Shaping a nanobody against an RNase H domain protein

The target is an RNase H type-1 domain-containing protein from Betaproteobacteria: MDAPPLWQLWVDGTALPNPGHIGLGILLVSPDAEIRTHSRATNRVGCNNEAELRALHAGLELARDAGARRLLAISDSDFAVRHVLGQQTTRVARLVPLIEAVQALLPEFIDCELRWVPRHRNQEADRLARAAVGLEQK

The starting binder is a nanobody: QLQLVESGGGLVQAGGSMRLSCAASGSIENYRTGWHRQAPGKQRELVAAIAGFATKYDDSVKGRFTISRDNTKNTVYLQMNSLKVEDTAVYYCARDSYNYRGEFDYWGQGTQVTVSS

Predicted complex (target, then binder):
Amino acid sequence: MDAPPLWQLWVDGTALPNPGHIGLGILLVSPDAEIRTHSRATNRVGCNNEAELRALHAGLELARDAGARRLLAISDSDFAVRHVLGQQTTRVARLVPLIEAVQALLPEFIDCELRWVPRHRNQEADRLARAAVGLEQK
Amino acid sequence: QLQLVESGGGLVQAGGSMRLSCAASGSIENYRTGWHRQAPGKQRELVAAIAGFATKYDDSVKGRFTISRDNTKNTVYLQMNSLKVEDTAVYYCARDSYNYRGEFDYWGQGTQVTVSS
Repeated sequence: MDAPPLWQLWVDGTALPNPGHIGLGILLVSPDAEIRTHSRATNRVGCNNEAELRALHAGLELARDAGARRLLAISDSDFAVRHVLGQQTTRVARLVPLIEAVQALLPEFIDCELRWVPRHRNQEADRLARAAVGLEQK
Repeated sequence: QLQLVESGGGLVQAGGSMRLSCAASGSIENYRTGWHRQAPGKQRELVAAIAGFATKYDDSVKGRFTISRDNTKNTVYLQMNSLKVEDTAVYYCARDSYNYRGEFDYWGQGTQVTVSS
């Protein structure tokens, strides 16, 4: 039984100001070291935690639609990673459905690891997210 | 702006080993970074690339060369084993902003690798 090749997903969400307009930055890396990028203004207003969860949700959808079956998903949001993995819970009612929506996508992959990295290791996803809201604010 | 500085080239006997280093002045982890080479009278060709945790190699070097990255030093390496005379070339480190058809955004100055028989 051959394991499918591994894809990587790097995401960042930002709200500028916080709370404010939400922008998403997404990098999808194929097993052949090809990168696809997405910079998306959401036209939503919310907090940083909402932005991070929305970036992860949108990124997982893009990876699935690209045909990824094994995925390493990477976020610099300690909040998003801990809550999606079930290591923490929140009483913030508006965030619960977002966490649940992300969690519902994980089983669509044969294997999906969600990993935290420090912000300085996620700089291009951050740039894409910030660029998305900069276009809306010009 | 991002600077890329190669080191480690030189003269080596066929069958020998050499490690090239490419020190970047800024972050490279989220970008496709690669080693290219250009032999005299030939076109520049991609030898190996790394993006996040994914790697890719030209068939002519597969099994002999290994690309790796040290994110704490913003440095990319090319470990070259079982070197052949046809590996003789100027080796360039380059960073791609998502255009890998040989159109990289940033290039180093190159380092000469000469493999003698």

The site spans the target's strand residues Gln8, Trp10, Ala33, Glu34, Ile35, Thr37 and Leu72, and a helical stretch from Arg121 to Glu124. At the start, the binder's CDR1 loop mostly faces the helix, CDR2 lies against the strands, and CDR3 reaches both. Residues are numbered sequentially along each chain, not by an antibody scheme. Nothing here is measured: structures and outcomes alike are computed predictions.

Each step mutates the running best, initially the starting design. What happens if the binder's Asn30, in CDR1, goes to Gly?

Prediction: The mutation is expected to reduce affinity. Asn30 hydrogen-bonds to the backbone of the target's Gln123 and Glu124. Glycine has no side chain to do this, and the binder can no longer be placed reliably. Asn30 stays.

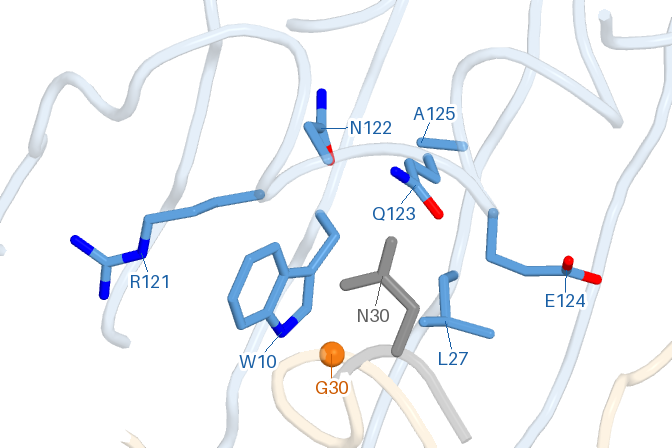
Asn30 to Gly, with the old side chain in gray, the new residue in orange and target residues, including Gln123 and Glu124, in blue. Throughout, dashed lines are the polar contacts of just the one model drawn; only those that persist from model to model count as bonds in the text.

What does Ala51 to Asn do in the binder's CDR2?

Prediction: Affinity is expected to fall, so the mutation is dropped. Ala51 rests against the target's Ala33 and Ile35, and its backbone hydrogen-bonds to Gln8. With asparagine the binding mode is uncertain, perhaps because a larger, polar group fits this nonpolar spot poorly.

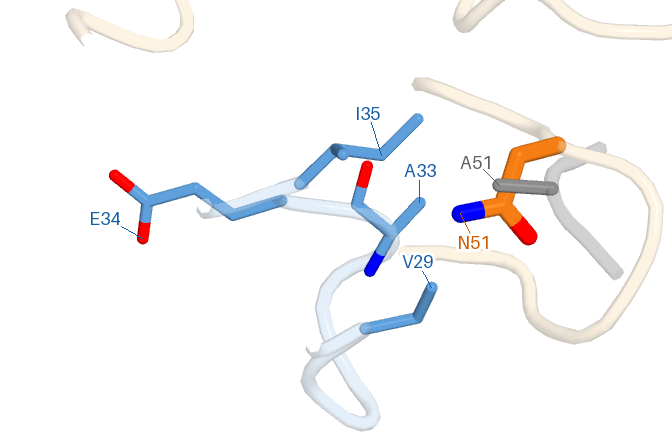
Ala51 to Asn, beside the target's Val29, Ala33 and Ile35.

How does Tyr98 to His fare in the binder's CDR3?

Prediction: This is expected to enhance affinity greatly, and it becomes the running best. Tyrosine lies against the target's Ile35, Thr37 and Glu124. Histidine retains contact with Thr37 and Glu124 and adds a hydrogen bond to the latter. Its compact ring probably puts a donor where the glutamate can use it.

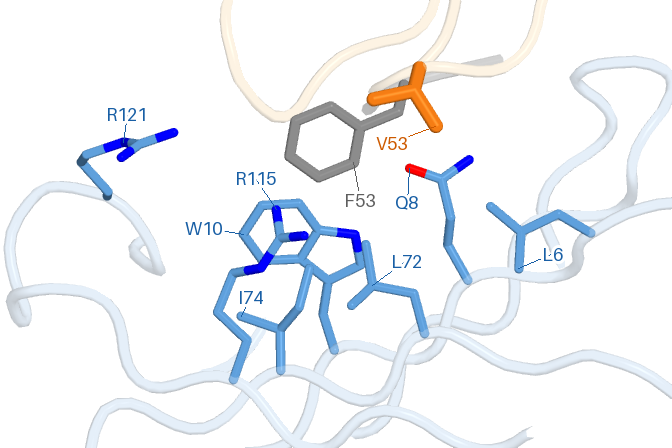
Tyr98 to His, with the target's Ile35, Thr37 and Glu124.

With His98 in place, what follows from changing the binder's Asn30 to Asp?

Prediction: A large reduction in affinity is expected, and Asn30 is retained. No dependable complex emerges. Aspartate has nearly the shape of asparagine, but it cannot donate hydrogen bonds to the target's backbone, and its charge may be repelled by Glu124 there.

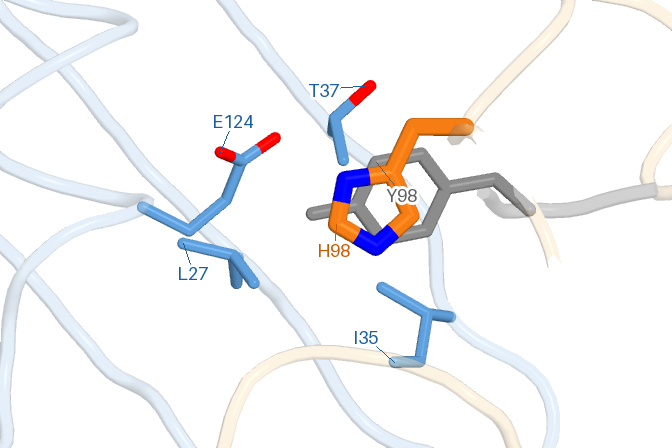
Tyr98 to His, among the target's Leu27, Ile35, Thr37 and Glu124.



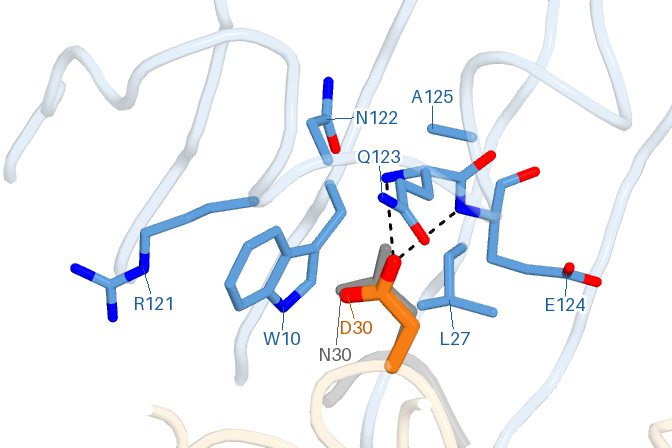
Asn30 to Asp, near the target's Arg121, Gln123 and Glu124.

And what does Asn30 to Gly do now that the binder carries His98?

Prediction: It is expected to reduce affinity sharply, and is set aside. Glycine only grazes the target's Leu27, Ile35 and Glu124, and the hydrogen bonds to the helix backbone are gone. This suggests that the asparagine amide serves as an anchor.

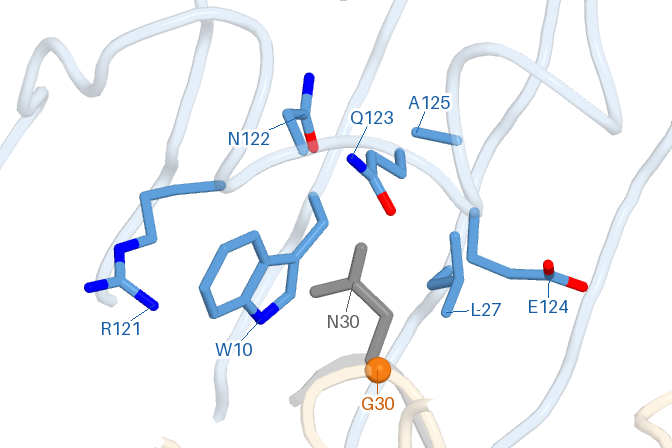
Asn30 to Gly, with the target's Leu27, Gln123 and Glu124.

What comes of Ala49 to Met in the binder's CDR2?

Prediction: Expected affinity is essentially unchanged, so Ala49 remains. Alanine hardly reaches the target's Ala33, whereas methionine settles against it. Closer contact with so small a side chain apparently adds little.

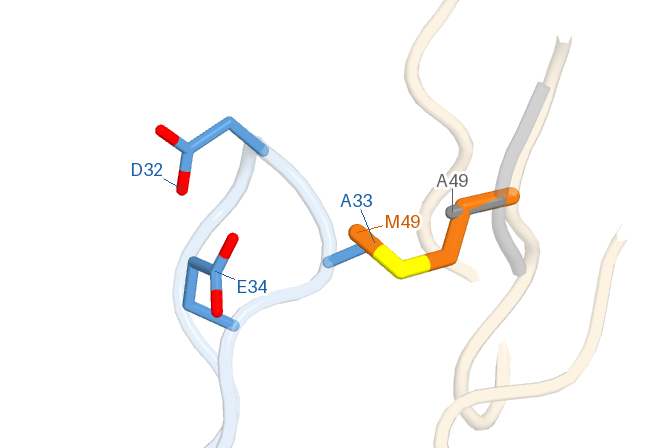
Ala49 to Met, beside the target's Asp32, Ala33 and Glu34.

What about Tyr100 to Gly in the binder's CDR3?

Prediction: The mutation is expected to enhance affinity, and it joins His98 in the running best. Neither residue makes lasting contact with the target, so the contacts do not explain the gain. An effect on loop shape is possible, but that is conjecture.

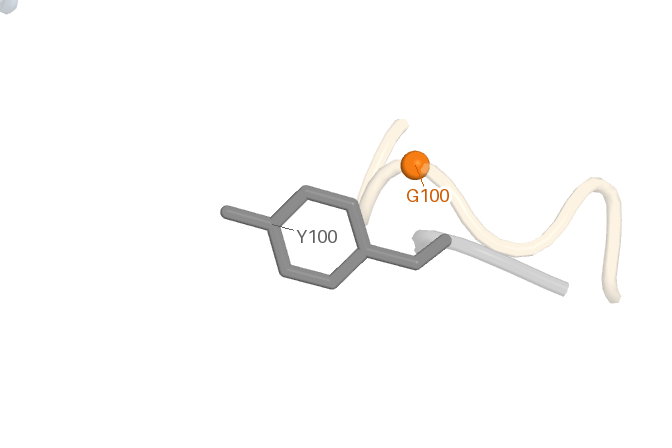
Tyr100 to Gly, with no target residue close enough to be drawn.

How does the binder respond to Arg32 to Leu in CDR1?

Prediction: Much lower affinity is expected, and Arg32 stays. Arginine leans on the target's Ile35, and with leucine the binder's position becomes uncertain. Although leucine might suit an isoleucine neighbour, it gives up length and positive charge, which may matter near the target's Glu34.

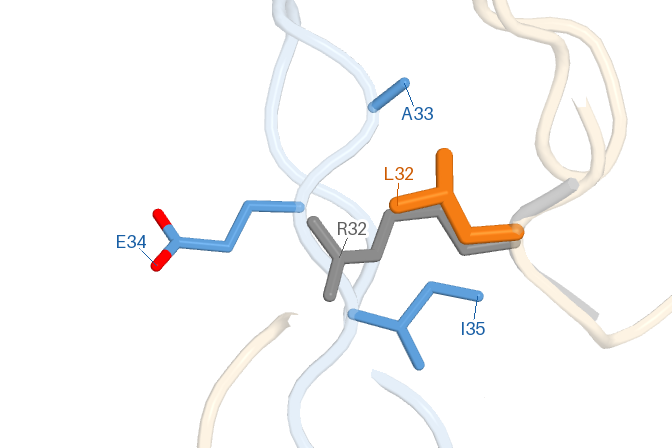
Arg32 to Leu, with the target's Ala33, Glu34 and Ile35.

Suppose the binder's Asn30 goes to Phe: what then?

Prediction: This step is expected to reduce affinity and is not kept. The ring contacts the target's Trp10, Leu27, Arg121 and Glu124, and the binder's Phe53 now reaches Trp10 too. But asparagine's hydrogen bonds to the backbone of Arg121, Gln123 and Glu124 disappear, and the binder's Tyr31 loses its hold on Glu124. The added packing seems unable to repay those losses.

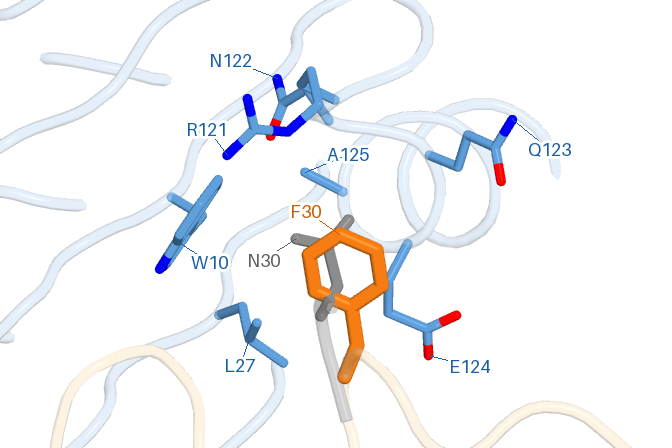
Asn30 to Phe, among the target's Trp10, Leu27, Arg121 and Glu124.

What is the effect of His98 to Trp in the binder's CDR3?

Prediction: Affinity is expected to drop steeply, so His98 remains. In the running best, histidine fits against the target's Ile35, Thr37 and Glu124 and hydrogen-bonds to the glutamate. Tryptophan yields no trustworthy arrangement. It also carries a donor, but may be too bulky to present it here.

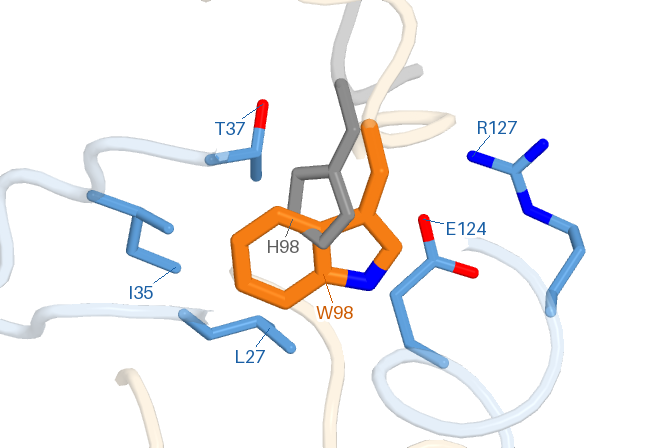
His98 to Trp, near the target's Ile35, Thr37 and Glu124.

Where does Ile50 to Trp, in the binder's CDR2, lead?

Prediction: It is expected to reduce affinity greatly and is discarded. Isoleucine only brushes the target's Ala33, yet with tryptophan the complex is poorly defined. That slight contact does not explain the loss, though the large ring might distort the loop.

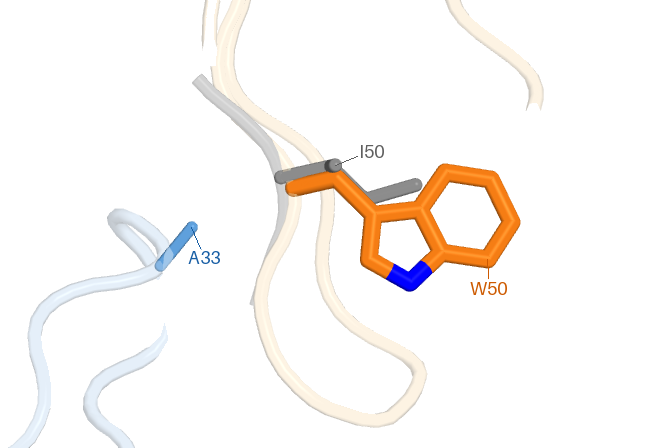
Ile50 to Trp, beside the target's Ala33.

What happens with Tyr31 to Leu in the binder's CDR1?

Prediction: Affinity is expected to stay about level, and the running best keeps Tyr31. Leucine still touches the target's Glu124 but lacks tyrosine's hydrogen bond to it. The binder's Asn30 trades its bonds to the backbone of the target's Arg121 and Gln123 for a bond to Asn122 and contact with Trp10, while the binder's Lys56 gains a salt bridge to the target's Glu34. Gains and losses plausibly cancel.

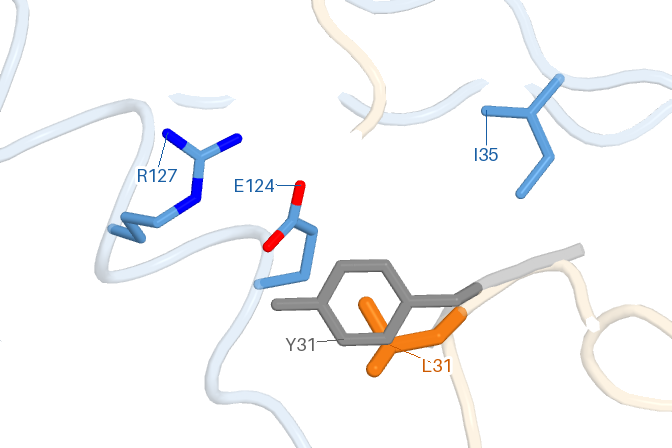
Tyr31 to Leu, with the target's Ile35, Glu124 and Arg127.

How does the binder fare with Asn30 to Ala?

Prediction: A large loss of affinity is expected, so Asn30 stays. Alanine makes only glancing contact with the target's Leu27, Ile35 and Glu124, and its methyl group cannot hydrogen-bond to the helix. The backbone of the binder's Ala51 gains a bond to the target's Gln8, apparently too little to compensate.

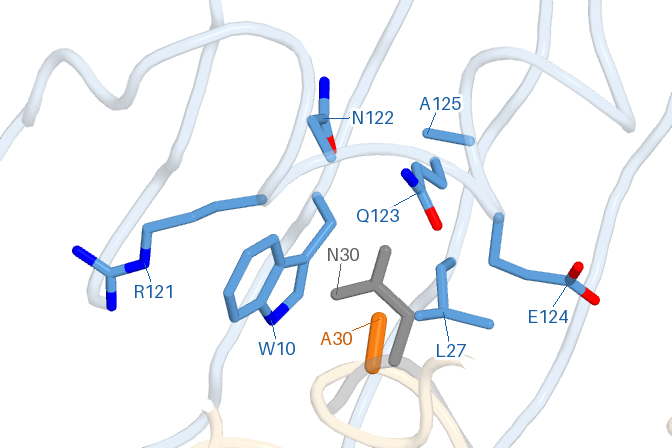
Asn30 to Ala, near the target's Leu27, Gln123 and Glu124.

What does Glu29 to Gly do, next door in the binder's CDR1?

Prediction: The mutation is expected to reduce affinity severely and is left behind. Glutamate lies against the target's Trp10 and Arg121 and forms a salt bridge with the arginine, whereas glycine merely skims Glu124. The binder's Asn30 also loses its grip on the target's Gln123 and Glu124, suggesting that Glu29 helps position its neighbour.

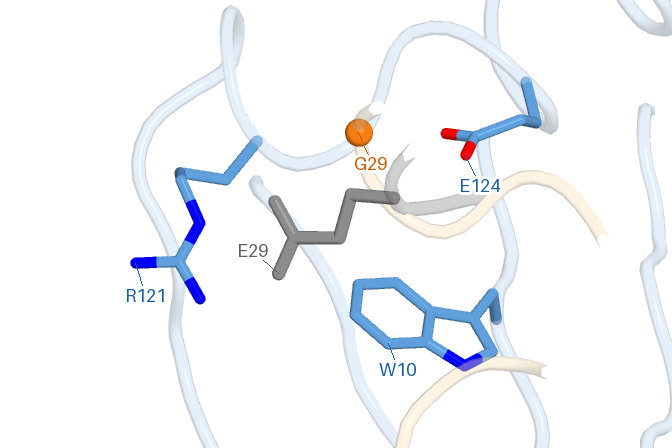
Glu29 to Gly, with the target's Trp10, Arg121 and Glu124.

What if the binder's His98 goes to Thr?

Prediction: Reduced affinity is expected, and His98 is retained. Threonine still hydrogen-bonds to the target's Glu124, and its backbone bonds to Thr37. Elsewhere, the binder's Asn30 gains contact with the target's Asn122, and the binder's Ala51 a backbone bond to the target's Gln8. Yet the ring's packing against Ile35, Thr37 and Glu124 is lost, so hydrogen bonding alone seems insufficient here.

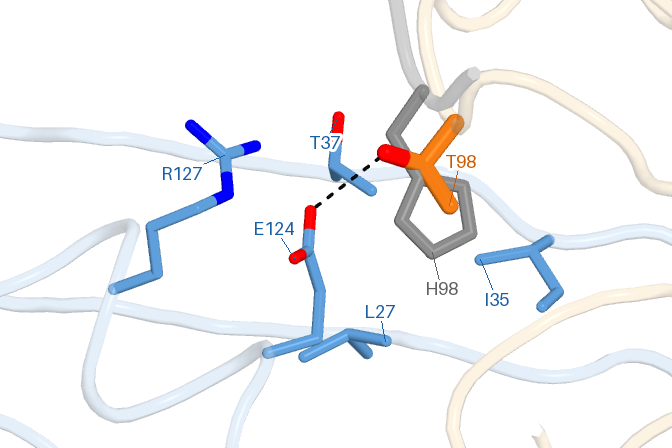
His98 to Thr, beside the target's Ile35, Thr37 and Glu124.

What comes of Phe53 to Leu in the binder's CDR2?

Prediction: This is expected to enhance affinity, and it enters the running best. Leucine keeps the backbone hydrogen bond and the packing with the target's Gln8 but gives up contact with Leu72, while the binder's Arg32 gains contact with the target's Glu34. A smaller side chain may let the binder settle differently. Smaller is not always better, however: Phe53 to Val, made on the starting design between the Ala51 and Tyr98 steps, is expected to reduce affinity, leaves the binder's placement uncertain and is not kept.

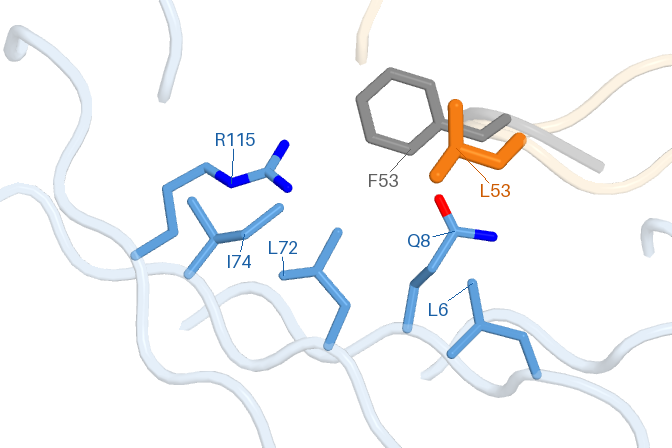
Phe53 to Leu, with the target's Leu6, Gln8 and Leu72.

The best design overall combines Tyr98 to His, Tyr100 to Gly and Phe53 to Leu, and is expected to have far higher affinity than the start: QLQLVESGGGLVQAGGSMRLSCAASGSIENYRTGWHRQAPGKQRELVAAIAGLATKYDDSVKGRFTISRDNTKNTVYLQMNSLKVEDTAVYYCARDSHNGRGEFDYWGQGTQVTVSS

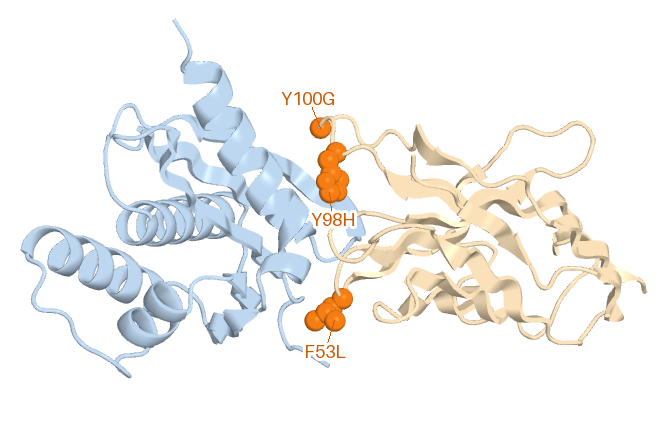
The final complex, with the target in pale blue, the binder in pale orange and the side chains that differ from the start as orange spheres.

What, then, does this target want from a binder? At the helix, the predictions favor precise polar partners. The binder's Glu29 supplies an acid for the target's Arg121, and its Asn30 supplies a neutral amide for the backbone of Arg121, Gln123 and Glu124. Binder position 98 does best with histidine, a compact ring that both packs against the target's Ile35 and Thr37 and hydrogen-bonds to Glu124. Binder position 31 also touches that glutamate, but accepts tyrosine or leucine.

Along the strands, the predictions favor a long, positive Arg32 in the binder beside the target's Glu34 and Ile35, with a salt bridge to Glu34 in the final design. They also favor the binder's small Ala51 against the target's Ala33 and Ile35, and its medium-sized Leu53 against Gln8. Glycine at binder position 100 helps without steady contact. The changes to avoid in the binder are replacing Asn30, stripping the charged side chains from positions 29 and 32, putting tryptophan at 50 or 98, and using asparagine at 51, valine at 53 or threonine at 98.